# Fitting an antibody to the charged face of a helix-turn-helix

A protein surface crowded with glutamate, lysine and arginine is awkward to bind. Its charges are comfortable in water, and a binder that covers them must either offer partners or lean on the hydrocarbon stems beneath them. Our target, a helix-turn-helix protein from Fodinibius, presents such a surface, and the binder is an antibody Fv.

Target: MASTLFTYFVSLCIYSSMEKQRVQKLFGEGIYEVRMSKNLKQSDVAEKGRLDVTYVSDLERGKYMPSLLTVLKLAKGLGVSPSELINTLQDKDLG

Starting design: VH: EVQLVESGGGLVKPGGSLKLSCAASGFTIGKHDTSWVRQTPEKRLEWVAMIKKGGGEKYYPDSVKGRFTISRDNAKNTLYLQMSSLRSEDTAMYYCARSNKYGALDYWGQGTLVTVSA VL: DIQMTQSPASQSASLGESVTITCLASQTIEFAVAWYQQKPGKSPQLLIYAADLLADGVPSRFSGSGSGTKFSFKISSLQAEDFVSYYCQQYYGYLLTFGGGTKLEIK

Predicted structure:
Amino acid sequence: MASTLFTYFVSLCIYSSMEKQRVQKLFGEGIYEVRMSKNLKQSDVAEKGRLDVTYVSDLERGKYMPSLLTVLKLAKGLGVSPSELINTLQDKDLG
Amino acid sequence: EVQLVESGGGLVKPGGSLKLSCAASGFTIGKHDTSWVRQTPEKRLEWVAMIKKGGGEKYYPDSVKGRFTISRDNAKNTLYLQMSSLRSEDTAMYYCARSNKYGALDYWGQGTLVTVSA
Amino acid sequence: DIQMTQSPASQSASLGESVTITCLASQTIEFAVAWYQQKPGKSPQLLIYAADLLADGVPSRFSGSGSGTKFSFKISSLQAEDFVSYYCQQYYGYLLTFGGGTKLEIK
Repeated sequence: MASTLFTYFVSLCIYSSMEKQRVQKLFGEGIYEVRMSKNLKQSDVAEKGRLDVTYVSDLERGKYMPSLLTVLKLAKGLGVSPSELINTLQDKDLG
Repeated sequence: EVQLVESGGGLVKPGGSLKLSCAASGFTIGKHDTSWVRQTPEKRLEWVAMIKKGGGEKYYPDSVKGRFTISRDNAKNTLYLQMSSLRSEDTAMYYCARSNKYGALDYWGQGTLVTVSA
Repeated sequence: DIQMTQSPASQSASLGESVTITCLASQTIEFAVAWYQQKPGKSPQLLIYAADLLADGVPSRFSGSGSGTKFSFKISSLQAEDFVSYYCQQYYGYLLTFGGGTKLEIK
């Protein structure tokens, strides 16, 4: 009984962590693709969006889950509406 | 599983032409950027052509521009490299490769050897 | 064109040691660097992309770091199969260039 519950709990923790990492990766790939399609440098996005350039780089590489505020700043930096940025992500398998 | 299989290499005289093929399986070739990369006898790696996903814009280094043409056939899921005006310095193992979403080459074929010699 | 200067050209090391290989880009390439392993008689295999992201199935003893113009590739706890050749490559923009390669030899 206890061993089965511990195994189940560990499986749920692993699944939740993998889901978060997948979302972070897909978001990072999405903002990278938009930036490249517009021929923007990371520094251009960081400046216009009032974000740290290292943070923009880390977001593109899937290192962090952005806050809503960060998504709004990224949209400004990329020169797209927030809904346009989110719509780009709708075509991806979020899991 | 993703696989890339090159063919069409061989011996050719300077000034000659050769067309390489790369049969792709496990993915749709038009949905990824794909490239040809060669490795010289000195073991240096040189990128020689890229075709972008979707609209298929093509890029070449100056060393082969005007002599090499990359193309693809989406119906056959196959990448091509048409080489003309071949020179001895074009002697190399030719690989086709697929880009991941960031542009790094995540899958490579086994290569096909092109030898340009009189 | 963006030049990639890879060093050293060769390196000797013992099993279990760590080695670091360096690539310098002639201009900023942000994070657009990849590292490849090539075993004799085989095609290159991607190990690291985006400066520090591990490709699928690559052991964690391989790592990358750097941004801008200076990039490093490290192998920790060297295994017998690691004594092969390694290449860096930039993919910033549409023109790709490779470093000259590093042959890693067992001491």

Positions are numbered sequentially along each chain, without an antibody numbering scheme. Every complex here is a computed model, and every binding outcome is a prediction drawn from it. Each candidate adds substitutions to the working design, the best so far, and is compared with it.

## The light chain at target R61

The first candidate is light L53M + L95P. Light L53, in CDR-L2, rests against target R61, while L95 in CDR-L3 makes no lasting contact. The pair is likely an improvement and becomes the working design. M53 still lies against R61, P95 stays off the target, and light F31 loses its contact with target Q42. Flexible methionine may suit the arginine stem, or proline may steady its loop, but the contacts do not settle it.

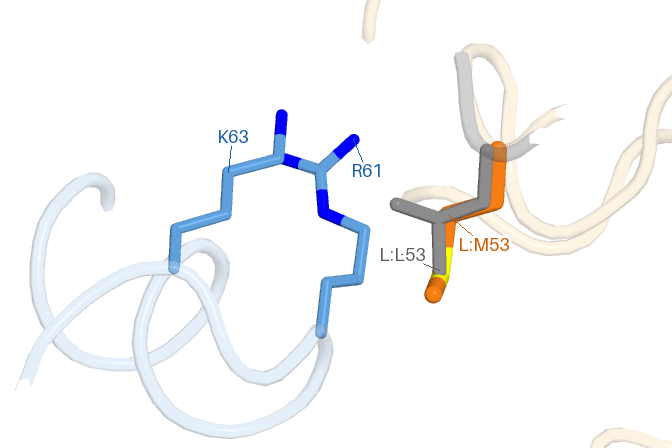
Light L53M near target R61 and K63, with the old side chain gray, the new one orange and target residues blue. These views use one predicted model apiece and draw its polar contacts as dashes; some don't hold up in repeat predictions, and the text doesn't count them.

## CDR-H3 at target E29 and Y32

Next comes heavy K101L + light Y91I. Heavy K101, in CDR-H3, lies against target E29, and light Y91 only grazes target Y32. On this prediction, the pair would make binding stronger, and both substitutions are carried forward. L101 touches target E29 and E33, I91 has no persistent contact, and heavy Y102 loses a backbone hydrogen bond to target Y32. The lysine had no salt bridge with E29, so leucine may cover the glutamate stems without the cost of burying a charge. Either substitution could be responsible.

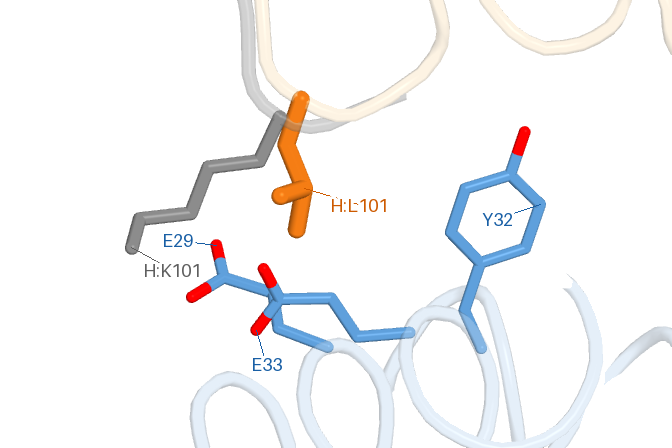
Heavy K101L with target E29, Y32 and E33.

Heavy Y102H + light A32V alters the neighboring position. Heavy Y102 leans on target Y32 and hydrogen-bonds to the backbone of target E60, while light A32, in CDR-L1, has no regular contact. This variant is predicted to reduce affinity sharply. The model cannot place the binder reliably, so there are no new contacts to read. Histidine's smaller ring may leave too little surface to hold this arrangement.

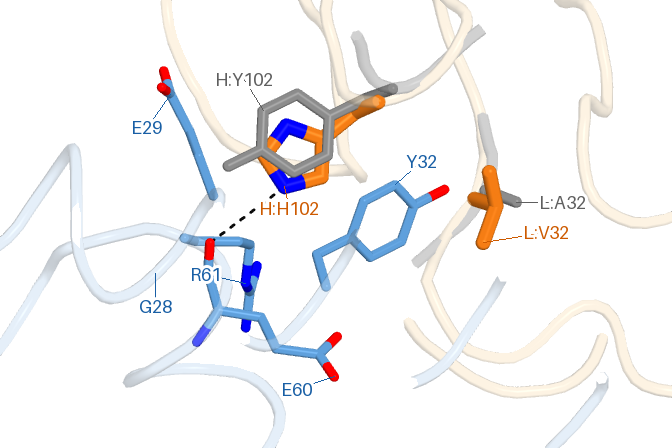
Heavy Y102H + light A32V with target E29, Y32, E60 and R61.

Heavy G30I + Y102H + light L96W combines the same histidine with changes at two positions that have no stable contact, in CDR-H1 and CDR-L3. Predicted binding deteriorates badly against the working design. The complex is again uncertain, and the added bulk offers no apparent compensation.

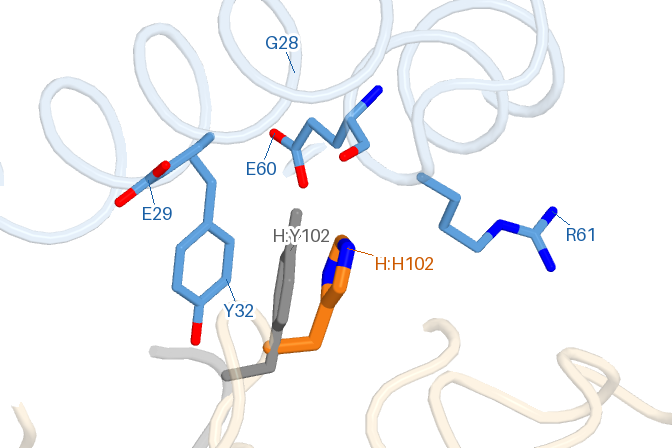
Heavy Y102H with target E29, Y32, E60 and R61.

Heavy G30I + Y102H repeats those heavy-chain changes while leaving light L96 alone. It is likely a major setback, with no dependable placement. The tryptophan is therefore not needed for the drop. Suspicion falls on removing heavy Y102 from this setting, although replacing a glycine can also strain a loop.

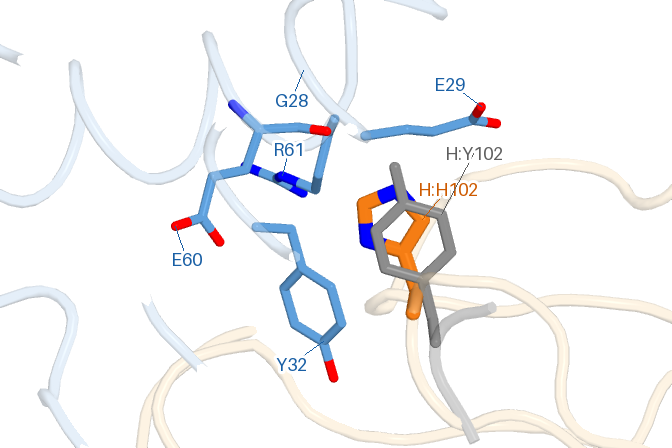
Heavy Y102H beside target G28, E29, Y32 and E60.

## The light-chain loops and their heavy-chain neighbors

In light F31Y + Y92E, the first substitution changes a CDR-L1 ring that touches target Y32, S57, E60 and R61. The second changes a CDR-L3 ring that just brushes target K41. On this prediction, binding would be much weaker. No trustworthy complex emerges. Both changes add polarity, which may be costly without well-placed partners.

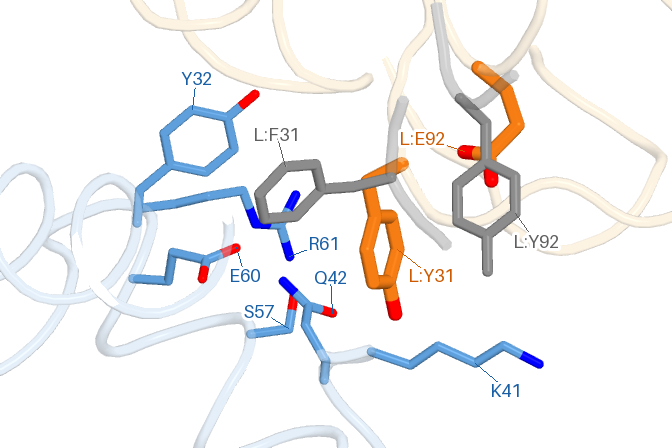
Light F31Y + Y92E with target Y32, K41, S57, E60 and R61.

Heavy L101Q + light E30D makes one side chain polar and shortens another. Heavy L101 covers target E29 and E33. Light E30 forms a salt bridge with target R35, and both touches target Q42 and hydrogen-bonds to its backbone. The variant is expected to reduce affinity greatly, and its position on the target is unresolved. Aspartate keeps the charge but may fall short of R35, while glutamine gives up leucine's nonpolar surface.

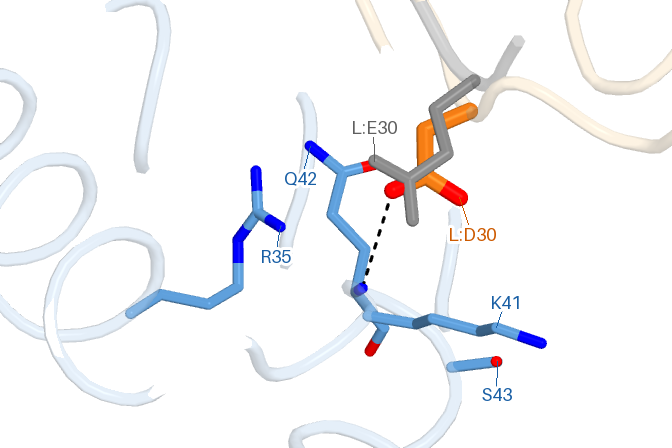
Light E30D with target R35, K41 and Q42.

Heavy Y102W + light E30L + A50R changes three contacts: the heavy-chain ring at target Y32, the salt bridge to target R35, and light A50, which sits against target R61 with a backbone hydrogen bond. Modeled binding deteriorates steeply, and no clear docking is found. Tryptophan may be too large, leucine cannot pair with a charge, and the new arginine would approach another arginine. Any of these could contribute.

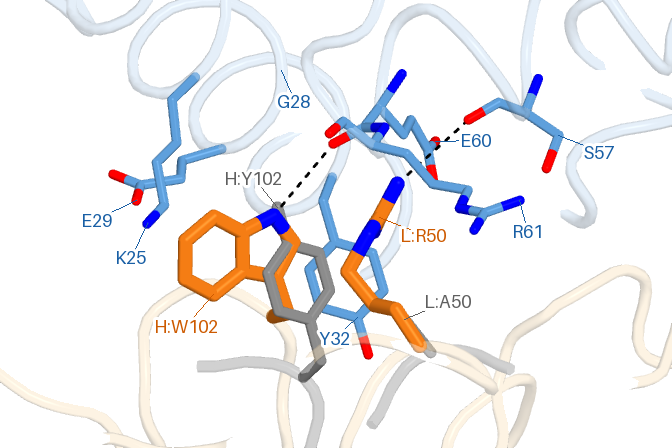
Heavy Y102W + light A50R with target E29, Y32, E60 and R61.

Light E30K + D52I replaces two acids, E30 facing target R35 and D52 bridging target R61 and K63. The pair is likely a severe setback. The model gives no reliable complex, but the chemistry suggests a reason: three salt bridges lose their acidic partner, and a positive charge arrives near R35.

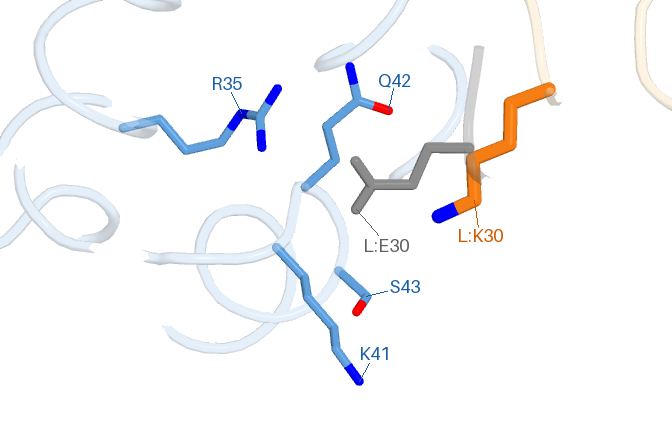
Light E30K with target R35, K41 and Q42.

Heavy L101H + light A51D replaces the leucine over target E29 and E33, along with a CDR-L2 alanine at the fringe of target R61. On this prediction, binding would be far weaker. With the placement uncertain, nothing shows the aspartate reaching R61. Histidine, like glutamine, may be too polar for heavy 101, though neither is tested alone.

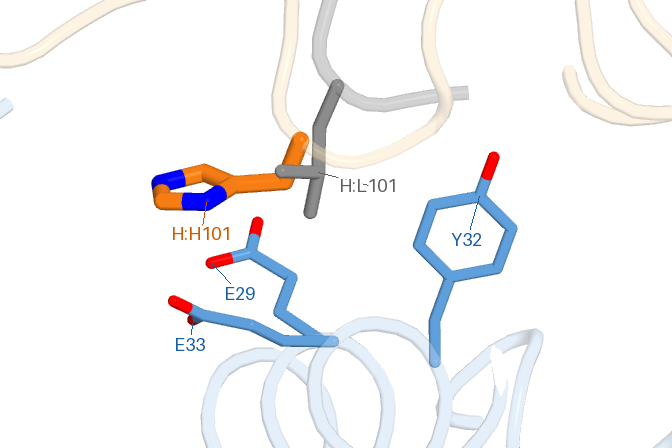
Heavy L101H with target E29, Y32 and E33.

Heavy Y102H + light A32V + Y92F returns to an earlier pair and also removes the hydroxyl from the light-chain ring that skims target K41. The variant is predicted to lower affinity substantially. The binder still finds no settled position, so phenylalanine does not appear to offset the other two changes.

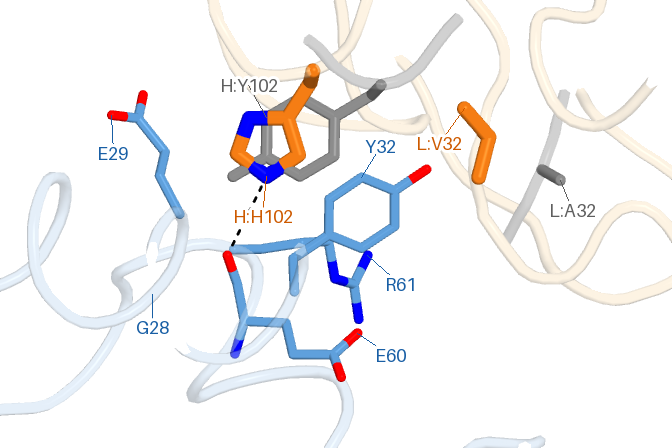
Heavy Y102H + light A32V near target G28, E29, Y32 and E60.

Light F31Y + L96Y adds a hydroxyl to the ring among target Y32, S57, E60 and R61, and enlarges a CDR-L3 residue with no consistent contact. Predicted binding deteriorates greatly. Light Y31 gains a hydrogen bond to target E60 and touches Q42, but loses target Y32, while light Y96 stays off the target. The hydroxyl may pull the ring from its aromatic partner, a trade that one new hydrogen bond need not repay.

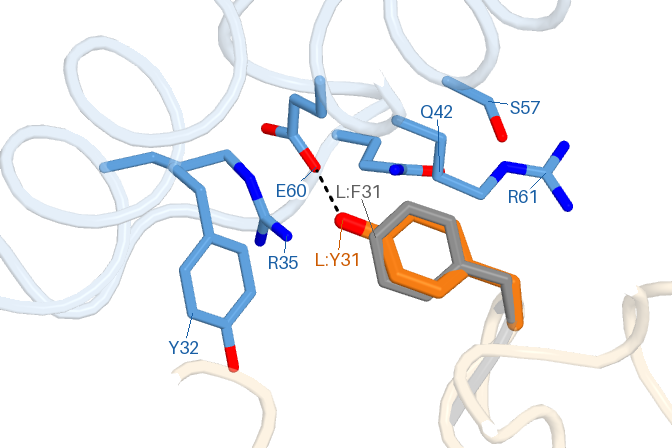
Light F31Y with target Y32, Q42, S57, E60 and R61.

Heavy L101Y + Y102K + light F31Y changes the leucine at target E29 and both rings that meet target Y32. It is likely a large setback, and the model yields no credible complex. Disturbing both aromatic contacts at once is a plausible cause. Light F31Y has now fared poorly in three different combinations.

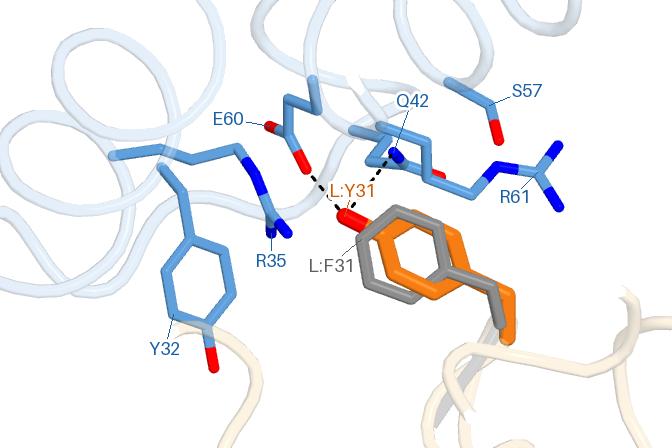
Light F31Y beside target Y32, R35, E60 and R61.

## CDR-H3 and the edges of the site

Heavy N100Y + Y102H + light A32V again changes the ring at target Y32 and the light-chain alanine, together with a CDR-H3 asparagine that has no sustained contact. On this prediction, binding would be stronger, and all three enter the working design.

The binder shifts on the target. Heavy Y100 meets target L94, and light V32 reaches target Y32. Heavy H102 touches target E29 and Y32, forms a backbone hydrogen bond with E29, and keeps the bond to the E60 backbone. Heavy L101 trades target E33 for K25, light M53 adds target K63, and light Y92 meets target M36, while light E30 lets go of target Q42.

The same candidate without N100Y was predicted to be far worse, so the tyrosine makes the difference in this combination. Its hydrophobic contact with L94 may anchor an arrangement in which histidine and valine fit.

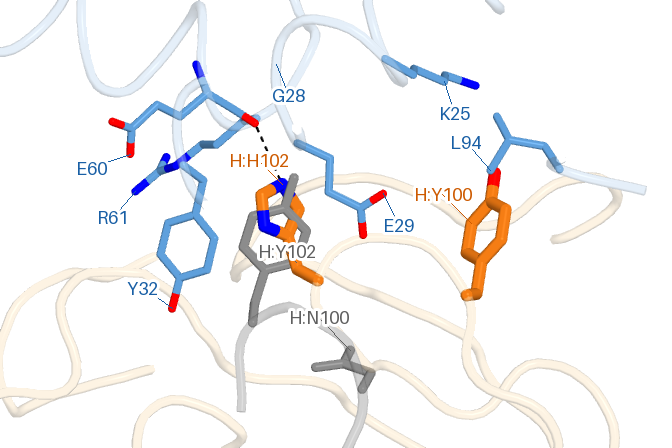
Heavy N100Y + Y102H with target E29, Y32, E60 and L94.

Heavy H32Y + light M53L changes a CDR-H1 histidine that grazes target D93 and the methionine against target R61 and K63. The variant is predicted to reduce affinity and is set aside. Heavy Y32 makes no lasting contact, while light L53 touches both of methionine's partners. These small differences do not explain the loss.

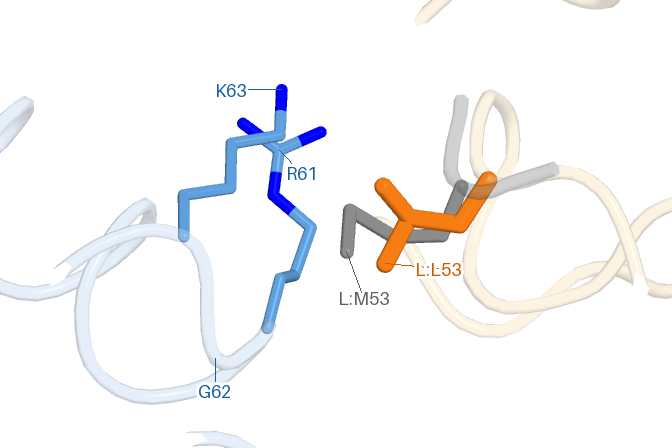
Light M53L with target R61, G62 and K63.

Heavy R98S + L101P + H102Y reworks CDR-H3, where R98 brushes target L94, L101 spans target K25, E29 and L94, and H102 lies at target E29, Y32 and E60. Predicted binding deteriorates sharply. S98 leaves the target, P101 keeps only E29, and Y102 lacks the backbone bond to E29. Heavy K53 regains its original salt bridge with target E33 and light E30 recovers target Q42, but the light chain's M53 and Y92 lose target K63 and M36. The binder seems to slip toward its earlier position, perhaps because proline reshapes the loop.

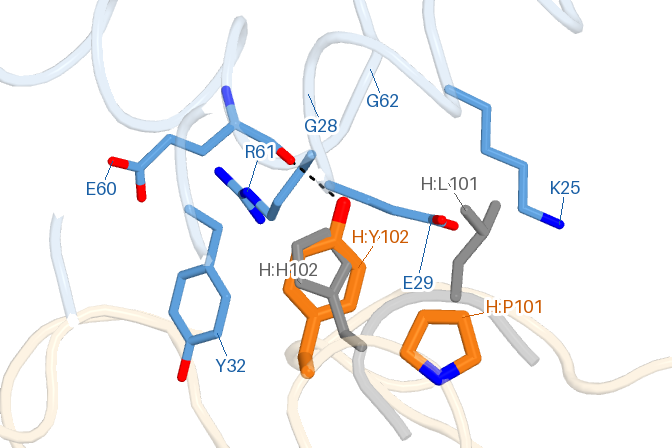
Heavy L101P + H102Y with target K25, E29, Y32 and E60.

Heavy K53Y + light Y92S replaces a CDR-H2 lysine that hydrogen-bonds to the backbone of target D91 and the ring against target M36. It is likely a major setback. Heavy Y53 holds no contact, and light S92 scarcely reaches M36. Losing a hold at each of two edges probably accounts for the drop, in unknown shares.

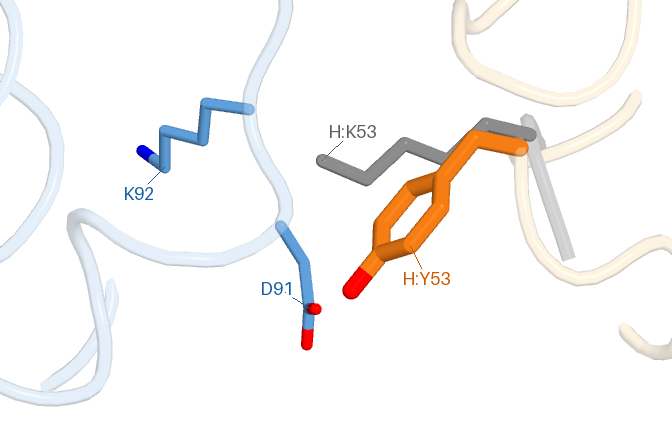
Heavy K53Y with target D91 and K92.

Heavy H102Y + light M53L restores two starting residues, replacing the histidine at target E29 and Y32 and the methionine at target R61 and K63. On this prediction, binding would be much weaker. Heavy Y102 keeps the histidine's contacts and also presses on target E60, but light L53 only skims R61 and K63. The larger ring may hold the light chain slightly away. M53L cost less when paired with heavy H32Y, which hints that histidine suits the shifted arrangement better.

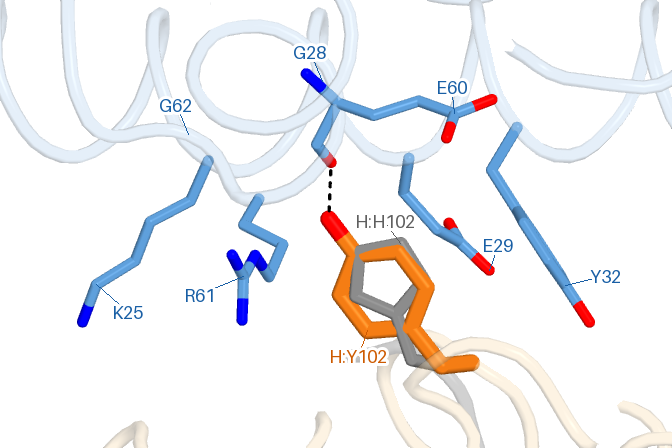
Heavy H102Y with target E29, Y32, E60 and R61.

## What this surface wants

The best design carries heavy N100Y + K101L + Y102H and light A32V + L53M + Y91I + L95P. It is predicted to bind far better than the start, with a confidently modeled interface.

Final design: VH: EVQLVESGGGLVKPGGSLKLSCAASGFTIGKHDTSWVRQTPEKRLEWVAMIKKGGGEKYYPDSVKGRFTISRDNAKNTLYLQMSSLRSEDTAMYYCARSYLHGALDYWGQGTLVTVSA VL: DIQMTQSPASQSASLGESVTITCLASQTIEFVVAWYQQKPGKSPQLLIYAADMLADGVPSRFSGSGSGTKFSFKISSLQAEDFVSYYCQQIYGYPLTFGGGTKLEIK

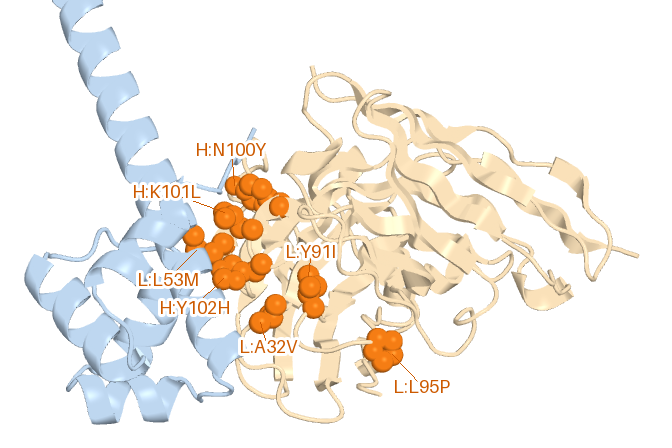
The final complex, with the target pale blue, the binder pale orange and side chains that differ from the start as orange spheres.

The predictions favor surrounding target Y32 with light F31, light V32 and heavy H102. Nonpolar or aromatic side chains suit the surfaces nearby: heavy Y100 at target L94, heavy L101 along target K25 and E29, light Y92 at target M36, and light M53 and a small A50 at target R61.

They also favor acids opposite the target's positive charges, with light E30 at R35, light D52 at R61 and K63, and light D56 at K25. Heavy K53 adds a hydrogen bond to the target's D91 backbone.

Changes to avoid, on these predictions, include shortening or removing the acid at light 30, removing it at light 52, adding a hydroxyl at light 31, and placing a polar residue or proline at heavy 101. Each was tested alongside other substitutions, so individual blame is uncertain. Heavy 100 and 102 are best chosen together, since histidine at 102 is favored only with tyrosine at 100, in a design that also carries light V32.